# Substitutions in a minibinder against ribosomal protein bL21

The target was bacterial large ribosomal subunit protein bL21: MFAIVEIAGLQYKVEQDQKLFVNRLSGEAGDKISFDKVLLTVNGTTTVGAPAVSGVSVQAEILDHLKADKVIVFKKKRRKGYKVKNGHRQSLTQIKITGFSGL

The starting design was a 78-residue minibinder: QSPLKRIMKRITNIIIQILAKIIRINIKILYILTQMNKIETSKKRKKARKRLMKKLQKIIEIQLDTRQGLMNILAALQ

Predicted starting complex, target first:
């Protein structure tokens, strides 16, 4: 059983108890969040949304943030006119899928 | 910067570019699945539609697993 859920404009395949990396989310480690934009579910049969599967949501917990550089942001704020190109670092959030509602 | 760090930066850029292409393809496939589910309900084409939707679901499943693998590598490089 899995679902395809839209998180912050991107699509992810998620399964129960899965840990996965997504693009940076707001919040802190330990925060419990849910996603209601479920596009597709496979639970014995496939259900495709129109555009979303109604009555289904995915529960998750934020585990950690990677490359959330408070130090880099602080240095940028203190250096007037300084421009730092750091486009090679992606801000990621690790989440754990804790449950599915409406399945 | 060290030569190793420069190489890892290059790999990171390549992964980001590949992820962007996968994301665009995924959006199109999911849009097609949604439209097939909403619009094409003809009884004559019902079986053929079901087969095509299953193939597209298989493709999107593989692509999202691949994308998550690339995200794992990207996290390890950071």
């Amino acid at each position: 059983m899995f679902a395809i859920v839209e998180i912050a404009g991107l699509q992810y395949k998620v399964e129960q108890d899965q840990k996965l990396f997504v693009n940076r989310l707001s919040g802190e480690a330990g925060d419990k969040i849910s996603f209601d934009k479920v596009l597709l579910t496979v639970n014995g049969t496939t259900t495709v949304g129109a555009p979303a599967v109604s009555g289904v949501s995915v529960q998750a917990e934020i585990l950690d943030h990677l490359k959330a550089d408070k130090v880099i942001v602080f240095k940028k704020k203190r250096r007037k006119g300084y421009k730092v190109k750091n486009g090679h670092r992606q801000s990621l959030t690790q989440i754990k899928i804790t449950g599915f509602s409406g399945l | 910067q060290s030569p190793l760090k420069r190489i890892m930066k290059r790999i990171t850029n390549i992964i980001i570019q590949i992820l962007a292409k996968i994301i665009r393809i995924n959006i199109k496939i999911l849009y097609i699945l949604t439209q097939m589910n909403k619009i094409e309900t003809s009884k004559k084409r019902k079986k053929a539609r079901k087969r095509l939707m299953k193939k597209l679901q298989k493709i999107i499943e593989i692509q999202l697993d691949t994308r998550q693998g690339l995200m794992n590598i990207l996290a390890a490089l950071q």

The binder's two helices lay across target strands and loops. Helix 1 met target Leu10, Gln11, Val48 and Pro51, while helix 2 ran past target Phe2, Ile4, Lys13 and Phe21. All structures and binding outcomes were computed, not measured, and should be read as predictions.

## I25T, T34K and R67S

With the starting design as the baseline, I25T, T34K and R67S greatly lowered predicted affinity. Binder Thr34 had rested against target Pro51, and binder Arg67 had hydrogen-bonded to target Gln11 and Tyr12; binder Ile25 had no stable contact. The variant could not be placed reliably, leaving the cause unresolved.

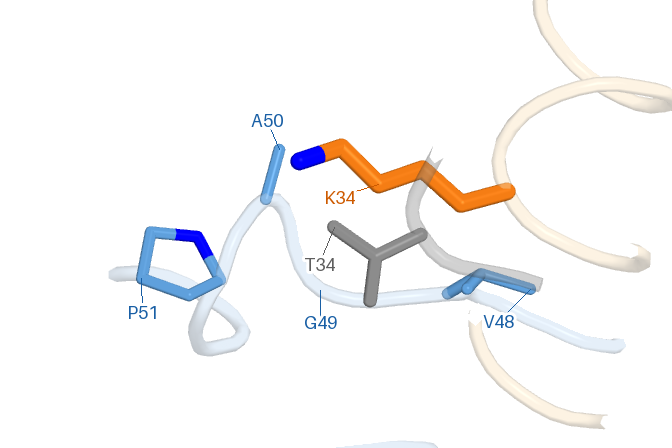
T34K is shown near target Val48 and Pro51, with the old side chain gray, the new one orange and target residues blue. Throughout, dashed lines are the polar contacts of just the one model drawn; the description keeps to bonds found in a majority of the models.

## T12L, E61R and N72V

With T12L, E61R and N72V, affinity was predicted to increase, and this variant became the best design so far. Binder Arg61 stayed against target Phe2 and Lys13 but lost the glutamate's salt bridge. Binder Val72 still met target Phe21, and binder Leu12 had no steady partner. The binder shifted, and its Arg24 gained a hydrogen bond to the target Gly9 backbone. No single substitution could be credited.

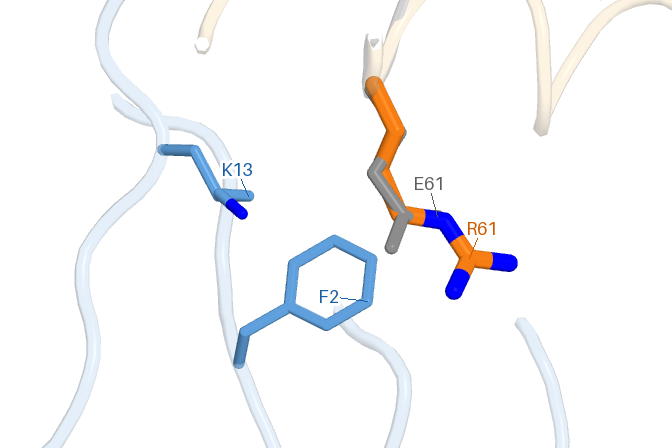
E61R is shown beside target Phe2 and Lys13.

## I23W, Q57I and L77N

Given I23W, Q57I and L77N, the binder was expected to bind far worse. Binder Ile23 had contacted target Gln11, while binder Leu77 lacked a regular partner. Isoleucine could not reproduce binder Gln57's hydrogen bond to target Thr46, a possible contributor, although no dependable pose emerged.

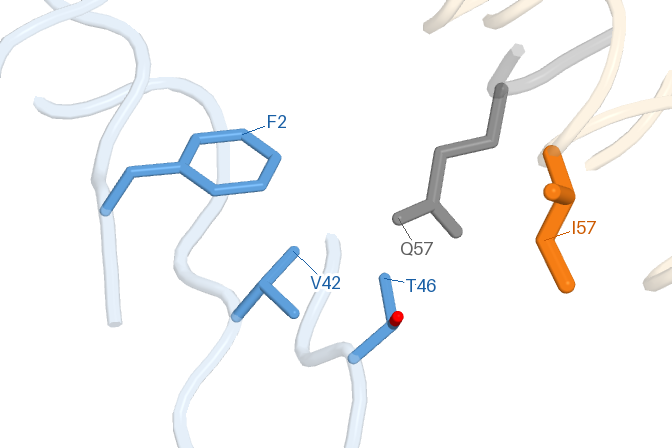
Q57I is overlaid on the earlier pose near target Phe2, Val42 and Thr46.

## R24H, T34L and A75L

Relative to the best design so far, R24H, T34L and A75L sharply lowered predicted affinity. Binder Arg24 had bonded to target Gly9, binder Thr34 had grazed target Val48, and binder Ala75 had sat against target Phe21. Leucine may have crowded that aromatic ring, but the variant's placement was uncertain.

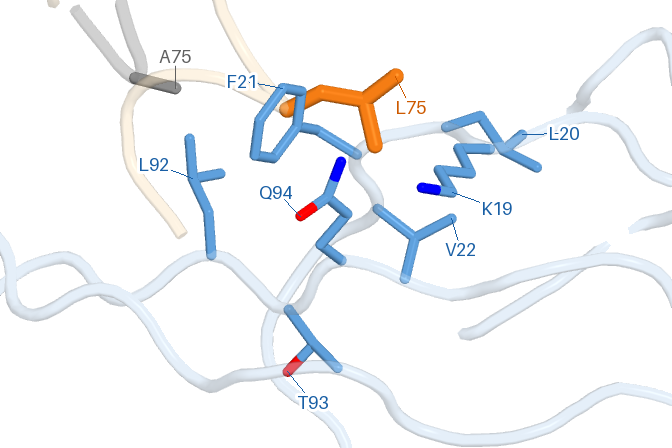
A75L is overlaid on the earlier pose near target Phe21 and Leu92.

## R24H, I60Y and V72E

With R24H, I60Y and V72E, affinity was predicted to stay about the same. Binder His24 lost the bond to target Gly9, binder Tyr60 met target Ile4 more fully, and binder Glu72 remained against target Phe21. Gains and losses may have cancelled, and the variant was not kept.

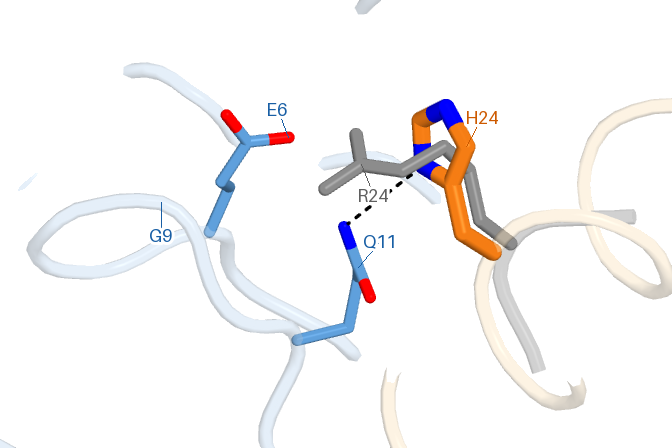
R24H is shown near target Glu6, Gly9 and Gln11.

## A20F, R67Y and Q68W

Given A20F, R67Y and Q68W, the binder was predicted to bind much worse. Binder Ala20 had lightly touched target Leu10 and Gln11, and binder Arg67 and Gln68 had hydrogen-bonded to the target backbone at Gln11 and Phe21, respectively. Bulky rings plausibly disrupted this fit, though no reliable complex was obtained.

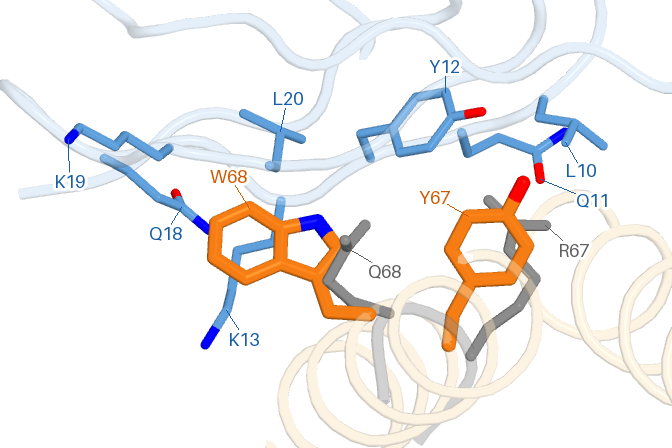
Q68W and R67Y are overlaid on the earlier pose near target Gln11, Tyr12 and Leu20.

## V72N

Against the best design so far, V72N kept predicted affinity near baseline. Binder Asn72 only skimmed target Phe21, and binder Met71 lost its contact with that ring. Valine's closer packing therefore seemed to add little, though it was retained.

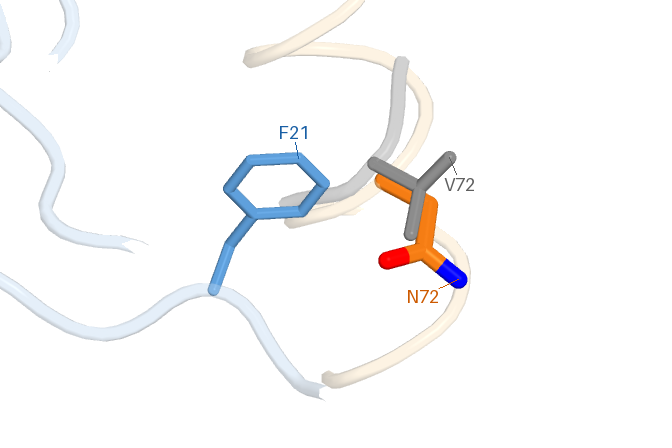
V72N is shown beside target Phe21.

## R61E

With R61E, affinity was expected to increase, and the substitution was carried forward. Binder Arg61 had contacted target Phe2 and Lys13, whereas the glutamate contacted only Phe2. The original salt bridge did not reappear, so the gain may have come from removing a positive charge near target Lys13.

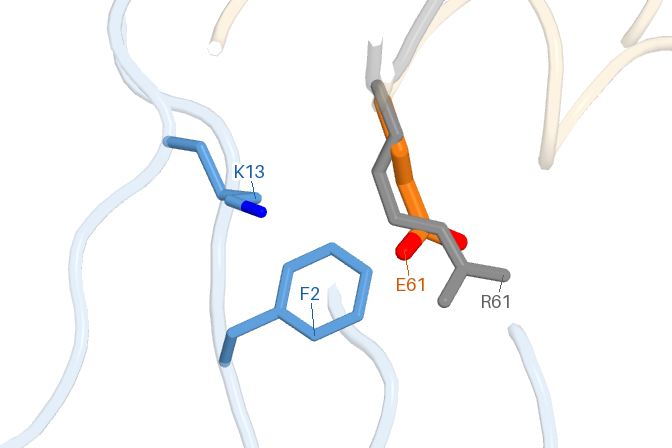
R61E is shown with target Phe2 and Lys13.

## L12T

Given L12T, the binder was predicted to bind far worse. Binder Leu12 had no stable target contact, and threonine only brushed target His88 and Arg89. The pose shifted, however, breaking the salt bridge between binder Lys9 and target Asp69. Leucine, which favors helices more than threonine does, may have supported the binding geometry indirectly.

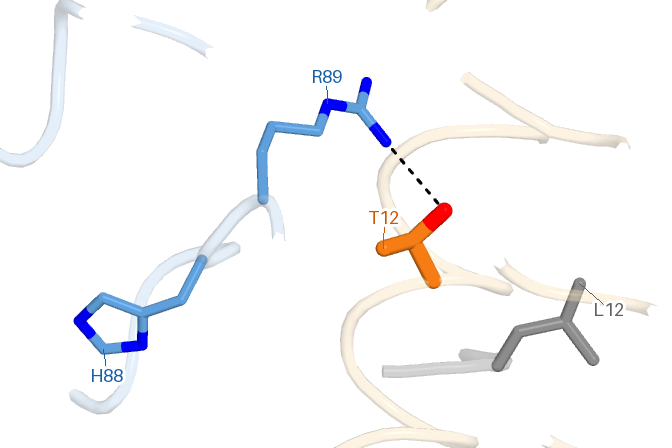
L12T is shown near target His88 and Arg89, with the old binder overlaid on the new pose.

## K5R

Compared with the best design so far, K5R left predicted affinity essentially unchanged and was not kept. The substitution preserved the positive charge, and neither side chain engaged the target consistently.

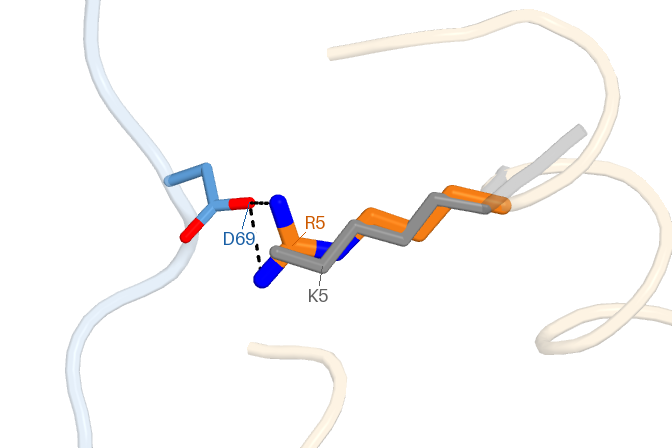
K5R is shown with target Asp69.

## K5R, A20S and I39K

With K5R, A20S and I39K, affinity was predicted to rise, making this the best design so far. Binder Arg5 and Lys39 had no steady partners. Binder Ser20 grazed target Leu10 and Gln11, without the hydrogen bond that the alanine's backbone had made to Gln11. Binder Thr34 gained packing against target Val48, but other contacts lapsed, and the interface did not clearly explain the improvement.

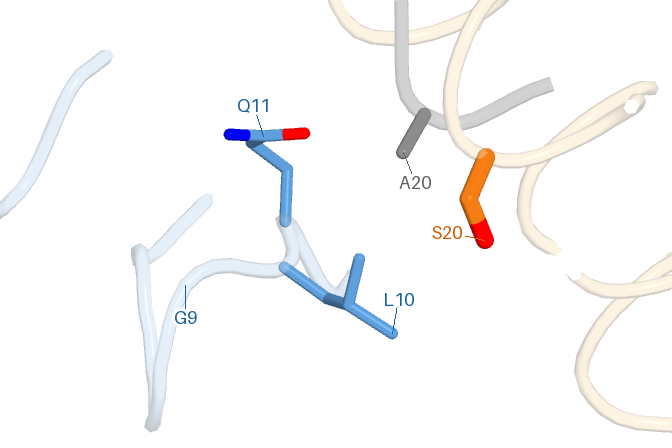
A20S is shown near target Gly9, Leu10 and Gln11.

## K9A, R24Y and K38E

Given K9A, R24Y and K38E, the binder was expected to bind about as well as before, and none was adopted. Binder Ala9 gave up the salt bridge to target Asp69, binder Tyr24 only skimmed target Gln11, and binder Glu38 lost a marginal contact with target Ala50. The salt bridge appeared dispensable in this combination.

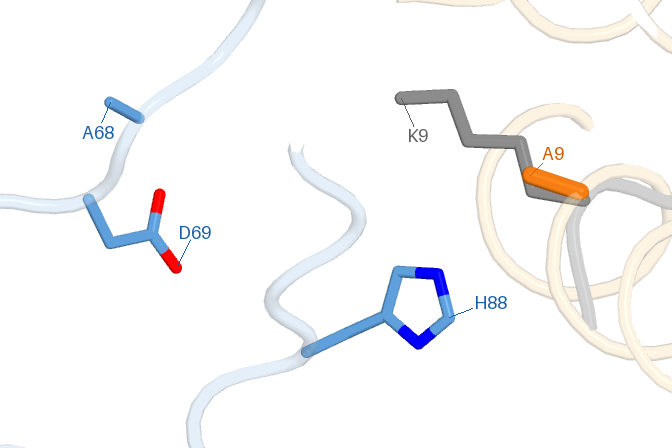
K9A is shown near target Ala68, Asp69 and His88.

## T34F

Relative to the best design so far, T34F held predicted affinity near baseline. Both side chains lay against target Val48, suggesting room for a ring but no benefit from it. The binder kept Thr34.

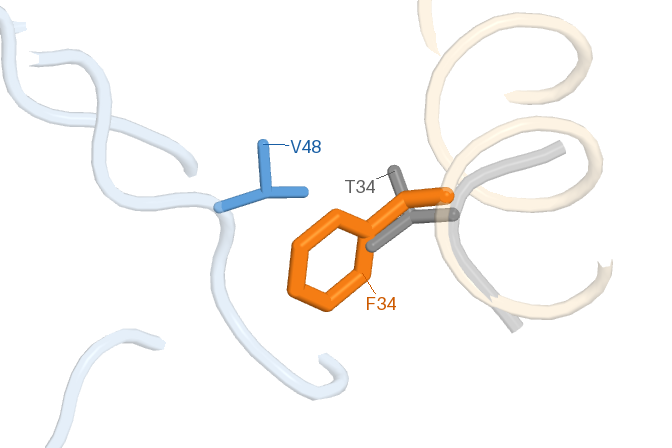
T34F is shown beside target Val48.

## L74V

With L74V, affinity was expected to stay roughly level. The shorter valine still reached target Leu92, so either aliphatic side chain apparently sufficed. Binder Leu74 was retained.

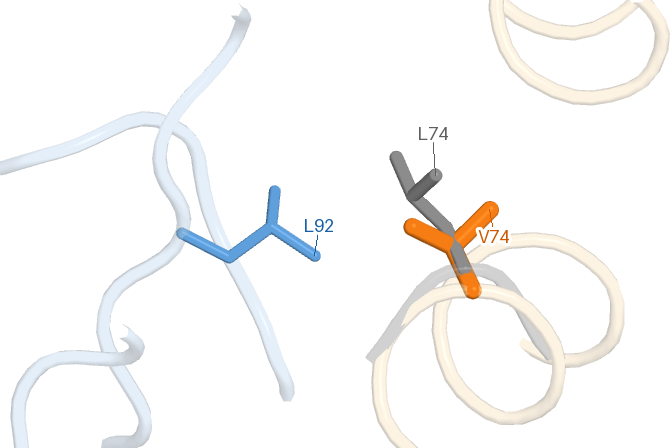
L74V is shown beside target Leu92.

## T34Q, Q68R and A75L

Given T34Q, Q68R and A75L, the binder was predicted to bind much worse. Binder Gln34 added a hydrogen bond to the target Thr46 backbone, but binder Arg68 lost both the packing against target Leu20 and the bond to the target Phe21 backbone. In the shifted pose, binder Leu75 met target Leu66 and Leu92 instead of Phe21. Disruption around target Phe21 was a plausible cause, although no substitution was isolated.

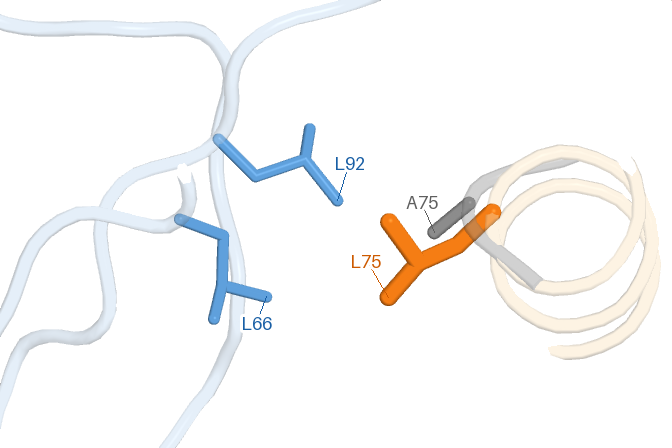
A75L is shown near target Leu66 and Leu92, with the old binder overlaid on the new pose.

## S20L, L30Y and Y31K

Against the best design so far, S20L, L30Y and Y31K lowered predicted affinity. Binder Leu20 settled against target Leu10, and binder Tyr30 against target Thr46 and Val48. Binder Lys31 replaced aromatic packing along the target's Gly49–Pro51 loop with hydrogen bonds to its backbone. The new contacts may not have offset the lost ring or the added bulk.

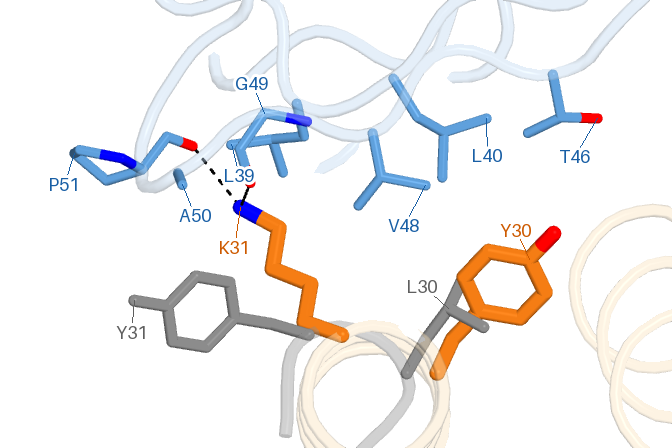
Y31K and L30Y are shown near target Thr46, Val48, Gly49 and Pro51.

## S20V, E61Y and L64Y

With S20V, E61Y and L64Y, affinity was predicted to fall steeply. Binder Leu64 had nestled among target Ile4, Tyr12 and Lys13, with binder Glu61 against target Phe2 and binder Ser20 near target Leu10. The larger replacements may not have fitted, but the modelled pose was too uncertain to tell.

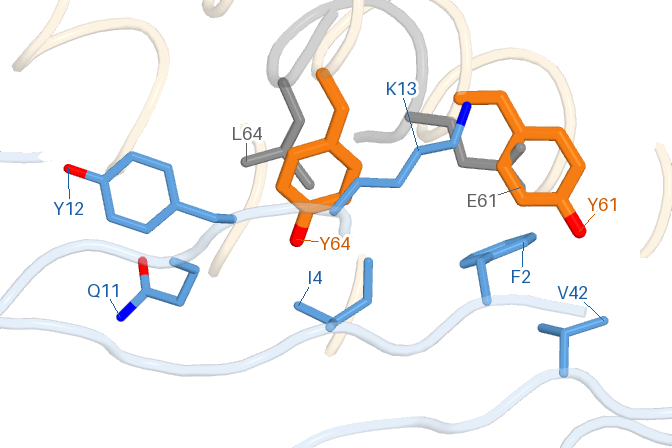
L64Y and E61Y are shown near target Phe2, Ile4, Tyr12 and Lys13.

## S20W

Given S20W, the binder was expected to bind worse. Where serine had made only slight contact, binder Trp20 pressed against target Leu10 and hydrogen-bonded to target Gln11 and the Gly9 backbone. Binder Arg67 meanwhile lost contact with target Leu10. Accommodating the large ring seemingly cost more than its interactions returned.

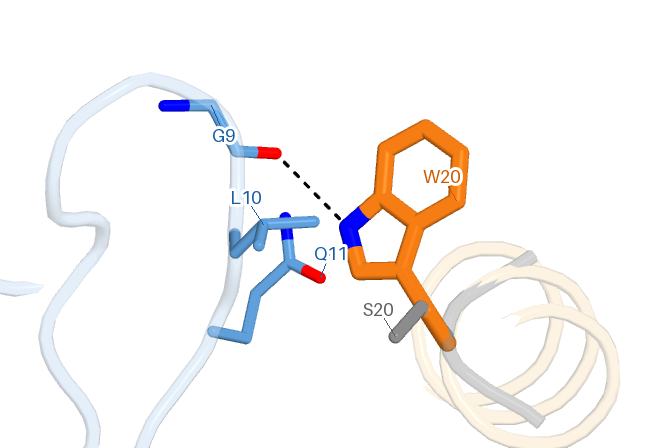
S20W is shown with target Gly9, Leu10 and Gln11.

## R67S

With the best design so far as the baseline, R67S left predicted affinity about the same and was not adopted. Binder Ser67 lost the arginine's contact with target Leu10 and its bond to the target Gln11 backbone. Other residues may have compensated: binder Ile16 reached target Leu10, and binder Ser20 hydrogen-bonded to target Gly9 and Gln11.

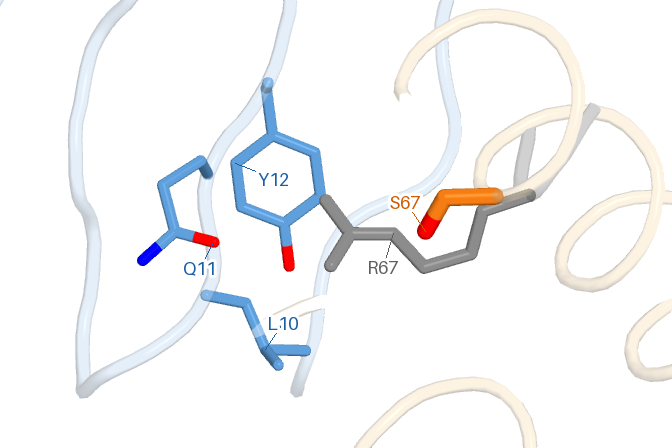
R67S is shown near target Leu10, Gln11 and Tyr12.

## The design with K5R, T12L, A20S, I39K and N72V

The best design overall carried these substitutions and was predicted to bind far better than the starting design: QSPLRRIMKRILNIIIQILSKIIRINIKILYILTQMNKKETSKKRKKARKRLMKKLQKIIEIQLDTRQGLMVILAALQ

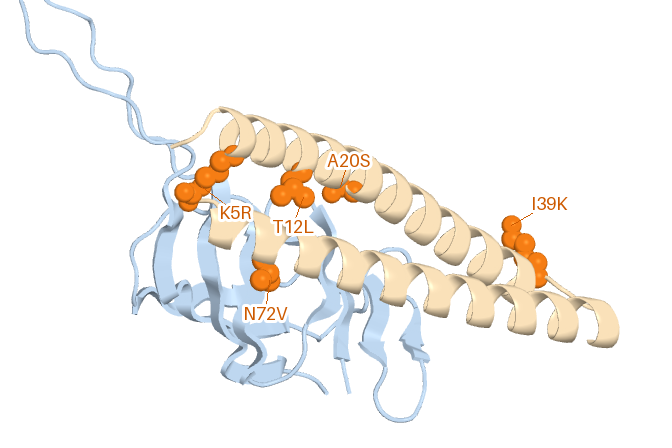
The final complex is shown with the target pale blue, the binder pale orange and side chains that differ from the start as orange spheres.

## What the predictions favored

The predictions favored a binder whose helix 2 covered the target's hydrophobic strand residues. Binder Leu64 lay against target Ile4 and Tyr12; binder Met71, Val72 and Ala75 gathered at target Phe21; and leucine or valine at binder position 74 met target Leu92. Binder Gln57, Asp65 and Gln68 supplied polar links to target Thr46, Lys13 and the Phe21 backbone, respectively. On helix 1, binder Ile27 met target Gln11 and Leu39, and binder Tyr31 covered the target's Gly49–Pro51 loop. Most of these roles were not tested individually.

The clearest preferences in the binder were leucine over threonine at position 12, glutamate over arginine at 61, and a small residue such as serine at 20. Positions 5, 34, 67, 72 and 74 tolerated the single substitutions tried. The predictions disfavored bulk at binder position 20, even when it added contacts. They also disfavored combinations that enlarged binder Ile23, Leu64 or Ala75 or replaced Gln57 or Gln68, although the individual costs remained unresolved.